Researcher: The target is an ArsR-type helix-turn-helix domain protein from Propionibacteriales. The site combines helical surfaces with loops, including a proline-rich stretch near the N-terminus. Our binder is a nanobody, numbered sequentially rather than by an antibody scheme.

Target: MPRIIRPDPVPPMSVTIATRVFASEVLVGLIRYYGQNPGSQTEAAAALDLTTQLVSSNTRLLIDAGVVVEQEKGSGRRGGKYAVDKQRVRELADALLRYSLGE

Starting nanobody: QVQLVESGGGLVQAGGSLRLSCAASGITSDFNQMGWYRQAPGKERELVAGIFIGTPNTYYADSVKGRFTISRDNAKNTVYLQMNSLKPEDTAVYYCAAETPSPPYQHYWGQGTQVTVSS

In silico complex, binder last:
């Protein structure tokens, strides 16, 4: 079985993703906000006193990681309600913890 | 034993497309996600794309967003990476990876497949 790159110390995908998702107070704050207050990015920006640009970029990171989901009304593309997939957040946090502790 | 076998690499001109496949065999029911890493000569390996088993969630590195698409055949433990609008910077060995959620954590790699994008 040919391997050019050793898997150690390269962490698993879930750990790599977790390190990005939980990398800042802004990211964690957005996770908390959308988890408690599913809603628009504009509402999140106002509530957290953040720029819409910062919220937009960080929300996109969270969507790509599966942490935040955009809920749609009907078949349109005018989504605007963002919520947290809490199971996904728990999976990422647990993966990070297990890996960090060598479990 | 778990084995991951990549295919679909090759030489392509810039702007072209390739589709990579990764077939997993062995005790695969324990995987919670699969994905792709790449490593160019002299550079560190980087996560390119990931897909979660049992959910529609996908992950992409910023450098490939909008150009690459990861997908999965739910009936098989096979993942695909559709690579469009390829650039010379995408030249690398691409490795399939899979992981399990069970302690102790298990992480599996394929042998890699070369992708070369010429100008």
């Amino acid at each position: 079985m040919p391997r050019i790159i050793r898997p150690d110390p390269v962490p698993p995908m879930s750990v790599t993703i977790a390190t990005r998702v939980f990398a800042s107070e802004v990211l964690v704050g957005l996770i908390r906000y959308y988890g408690q207050n599913p809603g628009s990015q504009t509402e999140a920006a106002a509530a957290l006193d953040l720029t819409t640009q910062l919220v937009s970029s960080n929300t996109r990171l969270l969507i790509d990681a599966g942490v935040v989901v955009e809920q749609e009304k009907g078949s349109g593309r005018r989504g605007g309600k963002y919520a947290v997939d809490k199971q996904r957040v728990r999976e990422l946090a647990d993966a990070l913890l297990r890996y960090s502790l060598g479990e | 034993q778990v084995q991951l076998v990549e295919s679909g690499g090759g030489l392509v001109q810039a702007g072209g497309s390739l589709r990579l496949s990764c077939a997993a065999s062995g005790i695969t029911s324990d995987f919670n996600q699969m994905g792709w890493y790449r490593q160019a000569p002299g550079k560190e390996r980087e996560l390119v794309a990931g897909i979660f088993i049992g959910t529609p969630n996908t992950y992409y590195a910023d450098s490939v967003k909008g150009r690459f698409t990861i997908s999965r055949d739910n009936a098989k433990n096979t993942v695909y990476l559709q690579m469009n609008s390829l650039k010379p910077e995408d030249t690398a060995v691409y490795y399939c990876a899979a992981e399990t959620p069970s302690p102790p954590y298990q992480h599996y790699w394929g042998q890699g497949t070369q992708v070369t994008v010429s100008s």

Modeller: The structures are all computed, so every effect on binding is a prediction, not a measurement.

Researcher: The first step is P104K+H107N in CDR3. The start has no reliable placement on the target, so neither old residue has known contacts. Does this improve, impair or maintain binding?

Modeller: It likely improves it, and becomes the running best. Asn107 lies against target Pro12 and hydrogen-bonds to the backbone of Pro11 and Met13, while Lys104 finds no lasting partner. A small amide suits exposed backbone, but the two changes can't be credited separately.

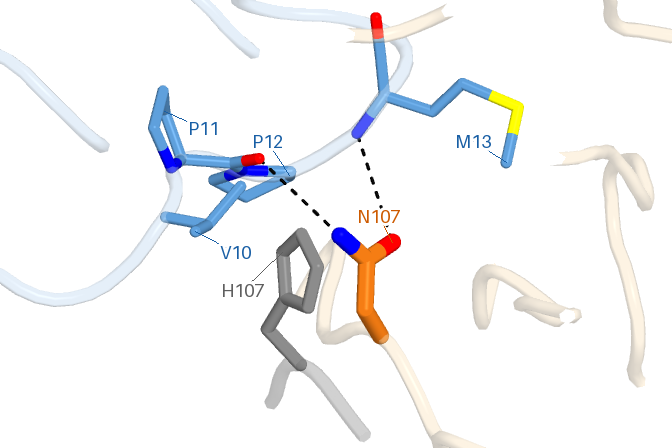
H107N beside target Pro11, Pro12 and Met13, with the old side chain gray, the new one orange and target residues blue. These views use one predicted model apiece and draw its polar contacts as dashes; the description keeps to bonds found in a majority of the models.

Researcher: In CDR2, Tyr59 touches target Ile17 and hydrogen-bonds to Arg20. In CDR3, Tyr105 contacts target Pro12, Asp94, Ala95 and Arg98, hydrogen-bonding to Asp94. Does Y59Q+Y105R improve recognition?

Modeller: No, predicted recognition worsens, so both tyrosines stay. Gln59 touches target Ile17, Asp64 and Ala65. Arg105 forms a salt bridge with target Asp94 but sits near the like-charged Arg98, and the binder's Asn107 loses its backbone bonds. Repulsion and the loss of two rings may outweigh the salt bridge.

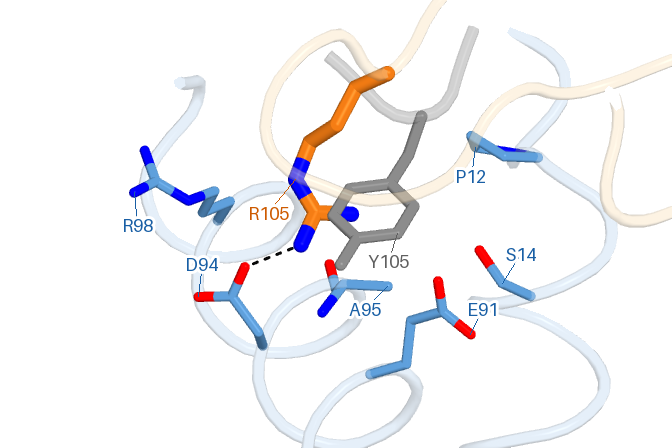
Y105R with target Asp94, Ala95 and Arg98.

Researcher: Met34 in CDR1 only grazes target Met13, and Thr58 in CDR2 brushes target Asp64 and Ala65. Good or bad for binding: M34W+T58Y?

Modeller: Bad, by prediction, and it is dropped. Trp34 still just grazes target Met13, and Tyr58 hardly reaches Asp64. The extra bulk adds little direct contact, though the contacts don't explain the decline.

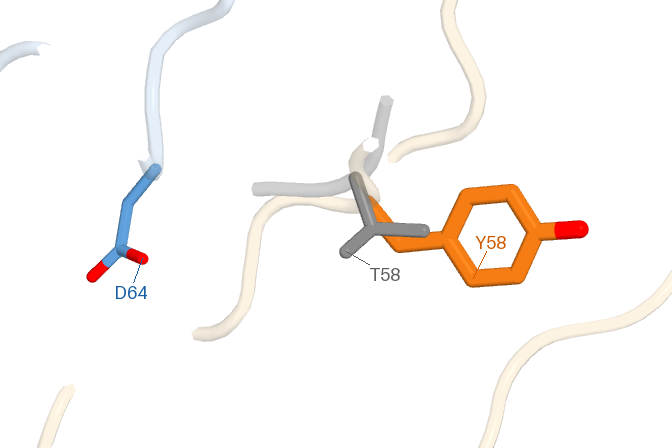
T58Y with target Asp64.

Researcher: Gln33 in CDR1 rests on target Met13 and hydrogen-bonds to Ser14. How does Q33A alter the interaction?

Modeller: The modelled interaction is enhanced, giving a new running best. Ala33 keeps the Met13 contact without the hydrogen bond. The binder's Phe52 now meets target Met13 and Ile17, and framework Tyr37 bonds to the backbone of target Pro11. A smaller side chain probably lets its neighbours settle around this hydrophobic patch.

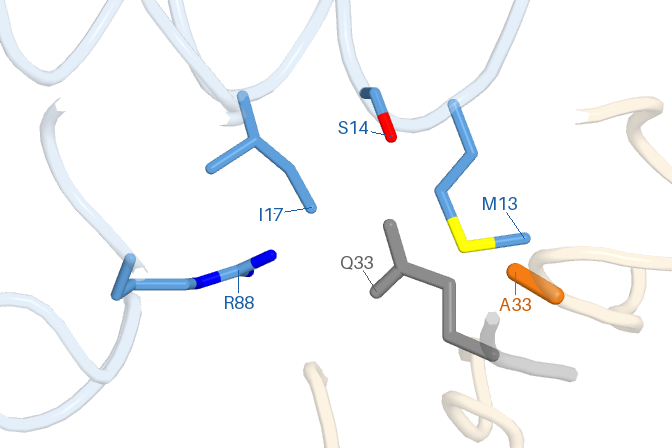
Q33A with target Met13, Ser14 and Ile17.

Researcher: Phe52 in CDR2 now contacts target Met13, Ile17 and Arg88. Is the effect of F52Y on affinity positive, negative or null?

Modeller: Positive in the prediction, so it is carried forward. Tyr52 lies against target Met13, Arg88 and Glu91, and hydrogen-bonds to Ser14 and Arg88. The added hydroxyl seems to suit a spot where hydrophobic and polar surfaces meet.

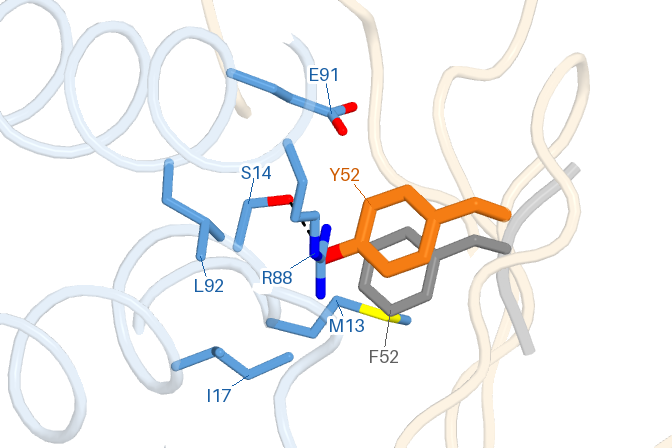
F52Y with target Met13, Ser14, Arg88 and Glu91.

Researcher: Tyr105 lies along target Asp94, Ala95 and Arg98, hydrogen-bonding to Asp94. I need a binder at least as good as the running best. Does Y105I clear that bar?

Modeller: No, it is predicted to fall short, and tyrosine stays. Ile105 touches only target Pro12 and Ala95. The binder's Asn32 and Tyr52 also lose contact with target Glu91, so the cost may lie partly beyond the changed position.

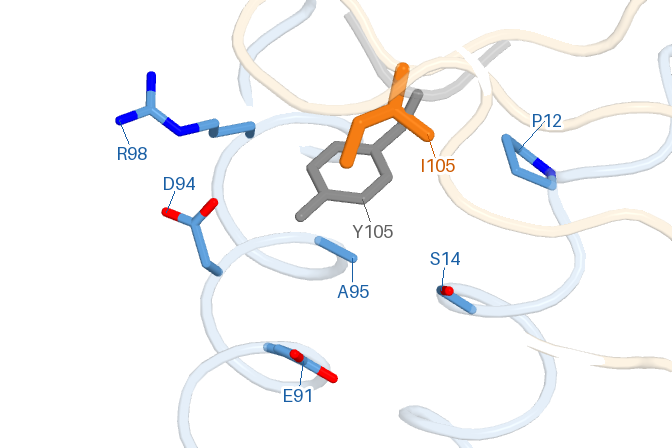
Y105I with target Pro12, Asp94, Ala95 and Arg98.

Researcher: Tyr52 has its contacts with target Met13, Ser14, Arg88 and Glu91, and Pro103 in CDR3 leans on target Arg98. Would Y52I+P103E improve, impair or maintain binding?

Modeller: It likely impairs it severely, and is discarded. The binder no longer has a dependable placement, so there are no new contacts to read. Isoleucine can't make tyrosine's hydrogen bonds, and losing proline may loosen CDR3. Either could be responsible.

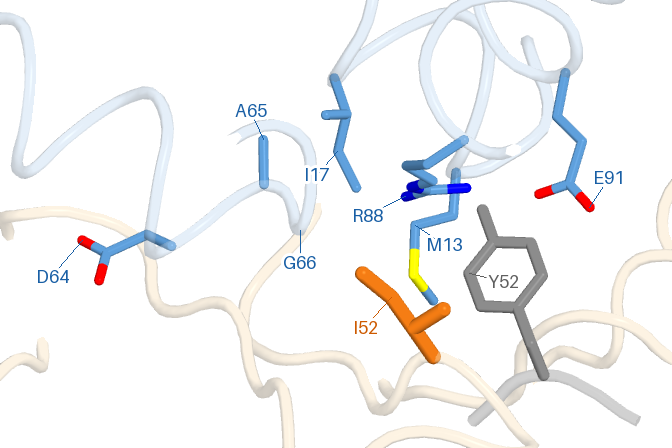
Y52I with target Met13, Ile17, Arg88 and Glu91.

Researcher: Gly50 in CDR2 just reaches target Met13. Glu99 in CDR3 touches target Pro12 and Ser14, hydrogen-bonding to the backbone of Met13 and Ser14 and to the serine itself. Does G50D+E99D improve recognition?

Modeller: No, predicted recognition is far worse, with no trustworthy placement, so neither is kept. Asp99 may be too short to reach those partners, and Asp50 would put a charge beside the target's hydrophobic Met13. Their effects can't be separated.

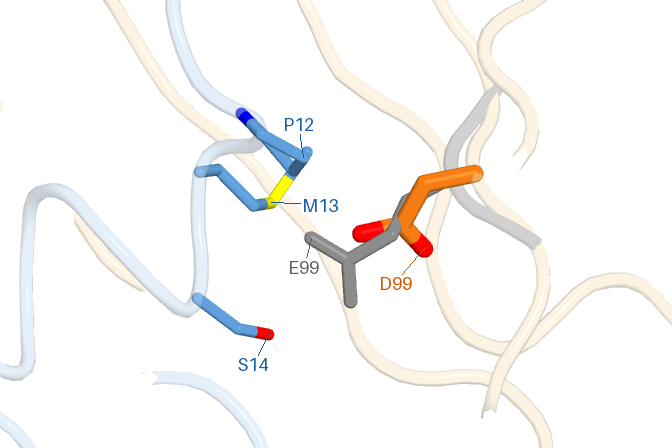
E99D, with the variant laid onto the earlier design's pose, beside target Pro12, Met13 and Ser14.

Researcher: Tyr52 still links target Ser14 and Arg88, and Ser102 in CDR3 hydrogen-bonds to target Asp94. Good or bad: Y52V+S102W?

Modeller: Very bad, as modelled, and the running best stands. Val52 scarcely reaches target Arg88, while Trp102 lies against Arg98 without the Asp94 bond. Valine is probably too small to replace the ring, although the tryptophan may contribute to the loss.

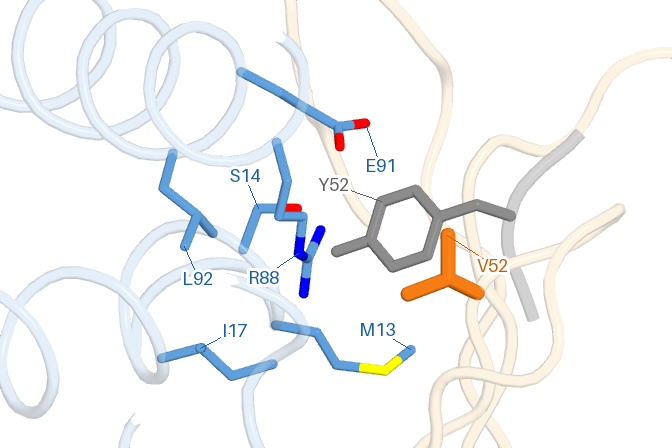
Y52V with target Met13, Ser14, Arg88 and Glu91.

Researcher: Tyr59 touches target Ile17 and Ala65 and hydrogen-bonds to Arg20. How does Y59F alter the interaction?

Modeller: It leaves the predicted interaction about the same, and isn't adopted. Phe59 keeps only the Ile17 contact, and framework Leu47 gains one with target Thr16. The bond to Arg20 appears dispensable when the ring remains.

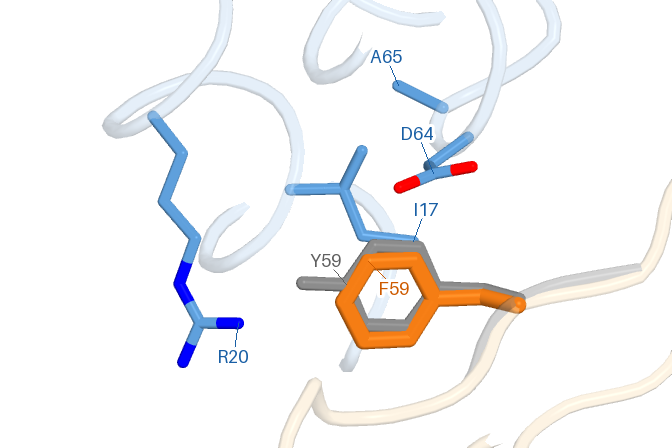
Y59F with target Ile17, Arg20 and Ala65.

Researcher: In CDR2, Pro56 has no consistent partner and Asn57 touches target Arg88. Is the effect of P56G+N57I on affinity positive, negative or null?

Modeller: It is computed to be positive, and the pair joins the running best. Gly56 makes no steady contact, and Ile57 rests on target Arg88. The binder's Tyr52 gains target Ile17, Ser102 bonds to Arg98, and Glu44 meets Arg6. Isoleucine may suit the hydrocarbon part of arginine, or glycine may let the loop adjust.

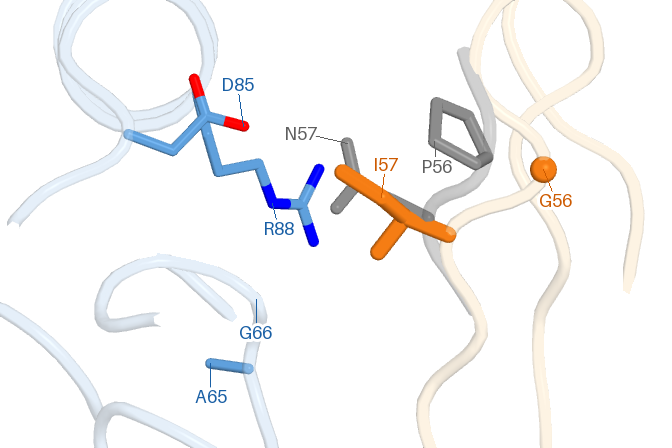
P56G+N57I with target Ala65, Gly66, Asp85 and Arg88.

Researcher: In this design Tyr105 contacts target Ser14, Asp94, Ala95 and Arg98, still bonding to Asp94. Does Y105I here at least equal the running best?

Modeller: Yes, it roughly matches it in the prediction, though tyrosine is retained. Ile105 again touches only target Pro12 and Ala95, but this time the binder's contacts with target Glu91 survive. The tyrosine's value seems to depend on the rest of the interface.

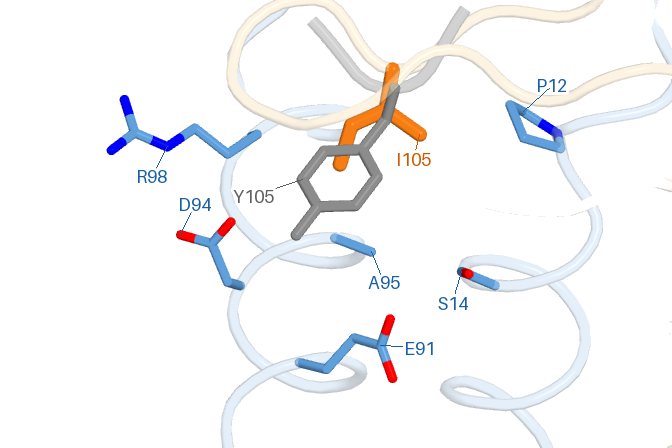
Y105I with target Pro12, Ser14, Asp94, Ala95 and Arg98.

Researcher: Asn32 in CDR1 hydrogen-bonds to target Glu91, and Ile57 rests on target Arg88. Would N32E+I57G improve, impair or maintain binding?

Modeller: It likely impairs it greatly, and is set aside. No convincing placement remains. Glu32 would face another negative charge in target Glu91, and Gly57 has no side chain to offer Arg88. Both are plausible causes.

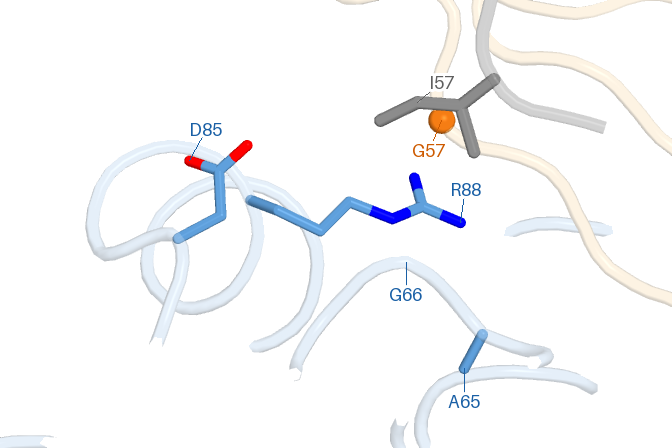
I57G with target Ala65, Gly66, Asp85 and Arg88.

Researcher: Gln106 in CDR3 has no stable contact with the target. Does Q106R improve recognition?

Modeller: No, predicted recognition is essentially unaffected, and glutamine stays. Arg106 only skims target Pro12. CDR3 gains contacts with target Arg98, Tyr99 and Glu103, while the binder's Asn32 and Ser102 lose their hydrogen bonds. These shifts may cancel out.

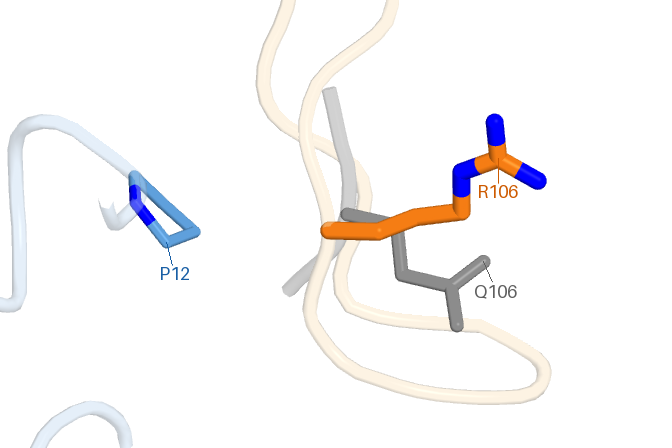
Q106R with target Pro12.

Researcher: Ser102 hydrogen-bonds to target Asp94 and Arg98. Good or bad: S102P?

Modeller: Neither, according to the prediction, so serine remains. Pro102 loses both bonds and makes only slight contact with target Asp94. Those bonds may be worth little in competition with water, or proline's rigidity may compensate.

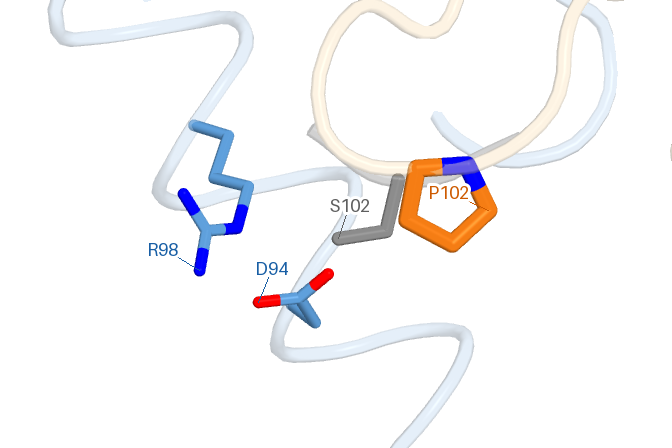
S102P with target Asp94 and Arg98.

Researcher: Tyr52 now contacts target Ile17, Arg88 and Glu91 and hydrogen-bonds to Ser14. How does Y52Q alter the interaction?

Modeller: The modelled interaction is greatly diminished, and tyrosine stays. Gln52 makes just a hydrogen bond to target Arg88, and the binder's Ile57 slips off that arginine. This change comes alone, so it suggests that a polar group can't substitute for the ring here.

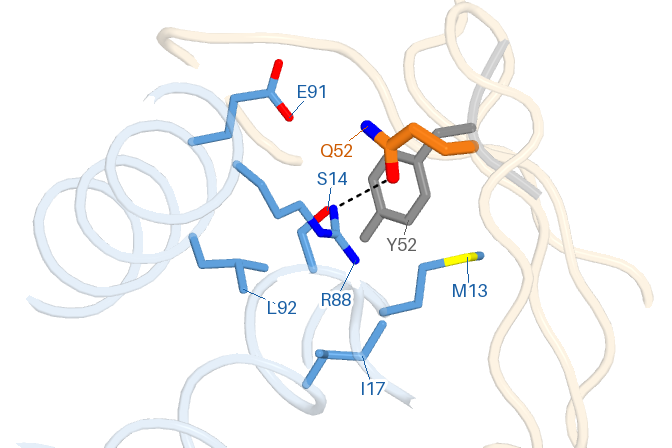
Y52Q with target Ser14, Ile17, Arg88 and Glu91.

Researcher: Which design is best overall?

Modeller: The one carrying Q33A+F52Y+P56G+N57I+P104K+H107N. It is predicted to bind far better than the start, with a confidently modelled interface.

Final nanobody: QVQLVESGGGLVQAGGSLRLSCAASGITSDFNAMGWYRQAPGKERELVAGIYIGTGITYYADSVKGRFTISRDNAKNTVYLQMNSLKPEDTAVYYCAAETPSPKYQNYWGQGTQVTVSS

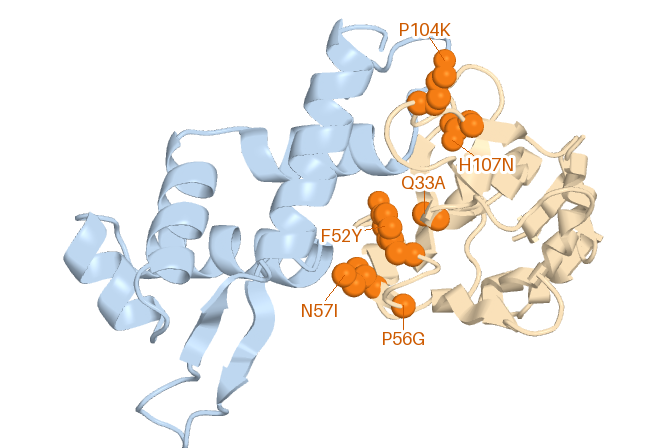
The whole final complex, with the target pale blue, the binder pale orange and side chains that differ from the start as orange spheres.

Researcher: What does this target want from a binder?

Modeller: Most clearly, the predictions favor tyrosine at binder position 52, with its ring against target Ile17, Arg88 and Glu91 and its hydroxyl at Ser14. They also favor a small residue at 33, beside target Met13.

The target's stretch from Val10 to Ser14 is held by the binder's Tyr37 and Glu99, which bond to its backbone, with Asn107 against Pro12. Binder Ile57 on target Arg88 and binder Asn32 at target Glu91 are also worth keeping, though the evidence for 32, 57, 99 and 107 comes from paired changes.

There is more freedom elsewhere. Position 59 accepts either tyrosine or phenylalanine, 102 tolerates proline and 106 arginine. Tyrosine is the safer choice at 105, where isoleucine matches it in only one setting.

Above all, the predictions argue against removing the ring at 52. More tentatively, they disfavor extra bulk at 34 and 58, a shorter acid at 99, a charge beside target Met13, and like charges facing target Glu91 or Arg98.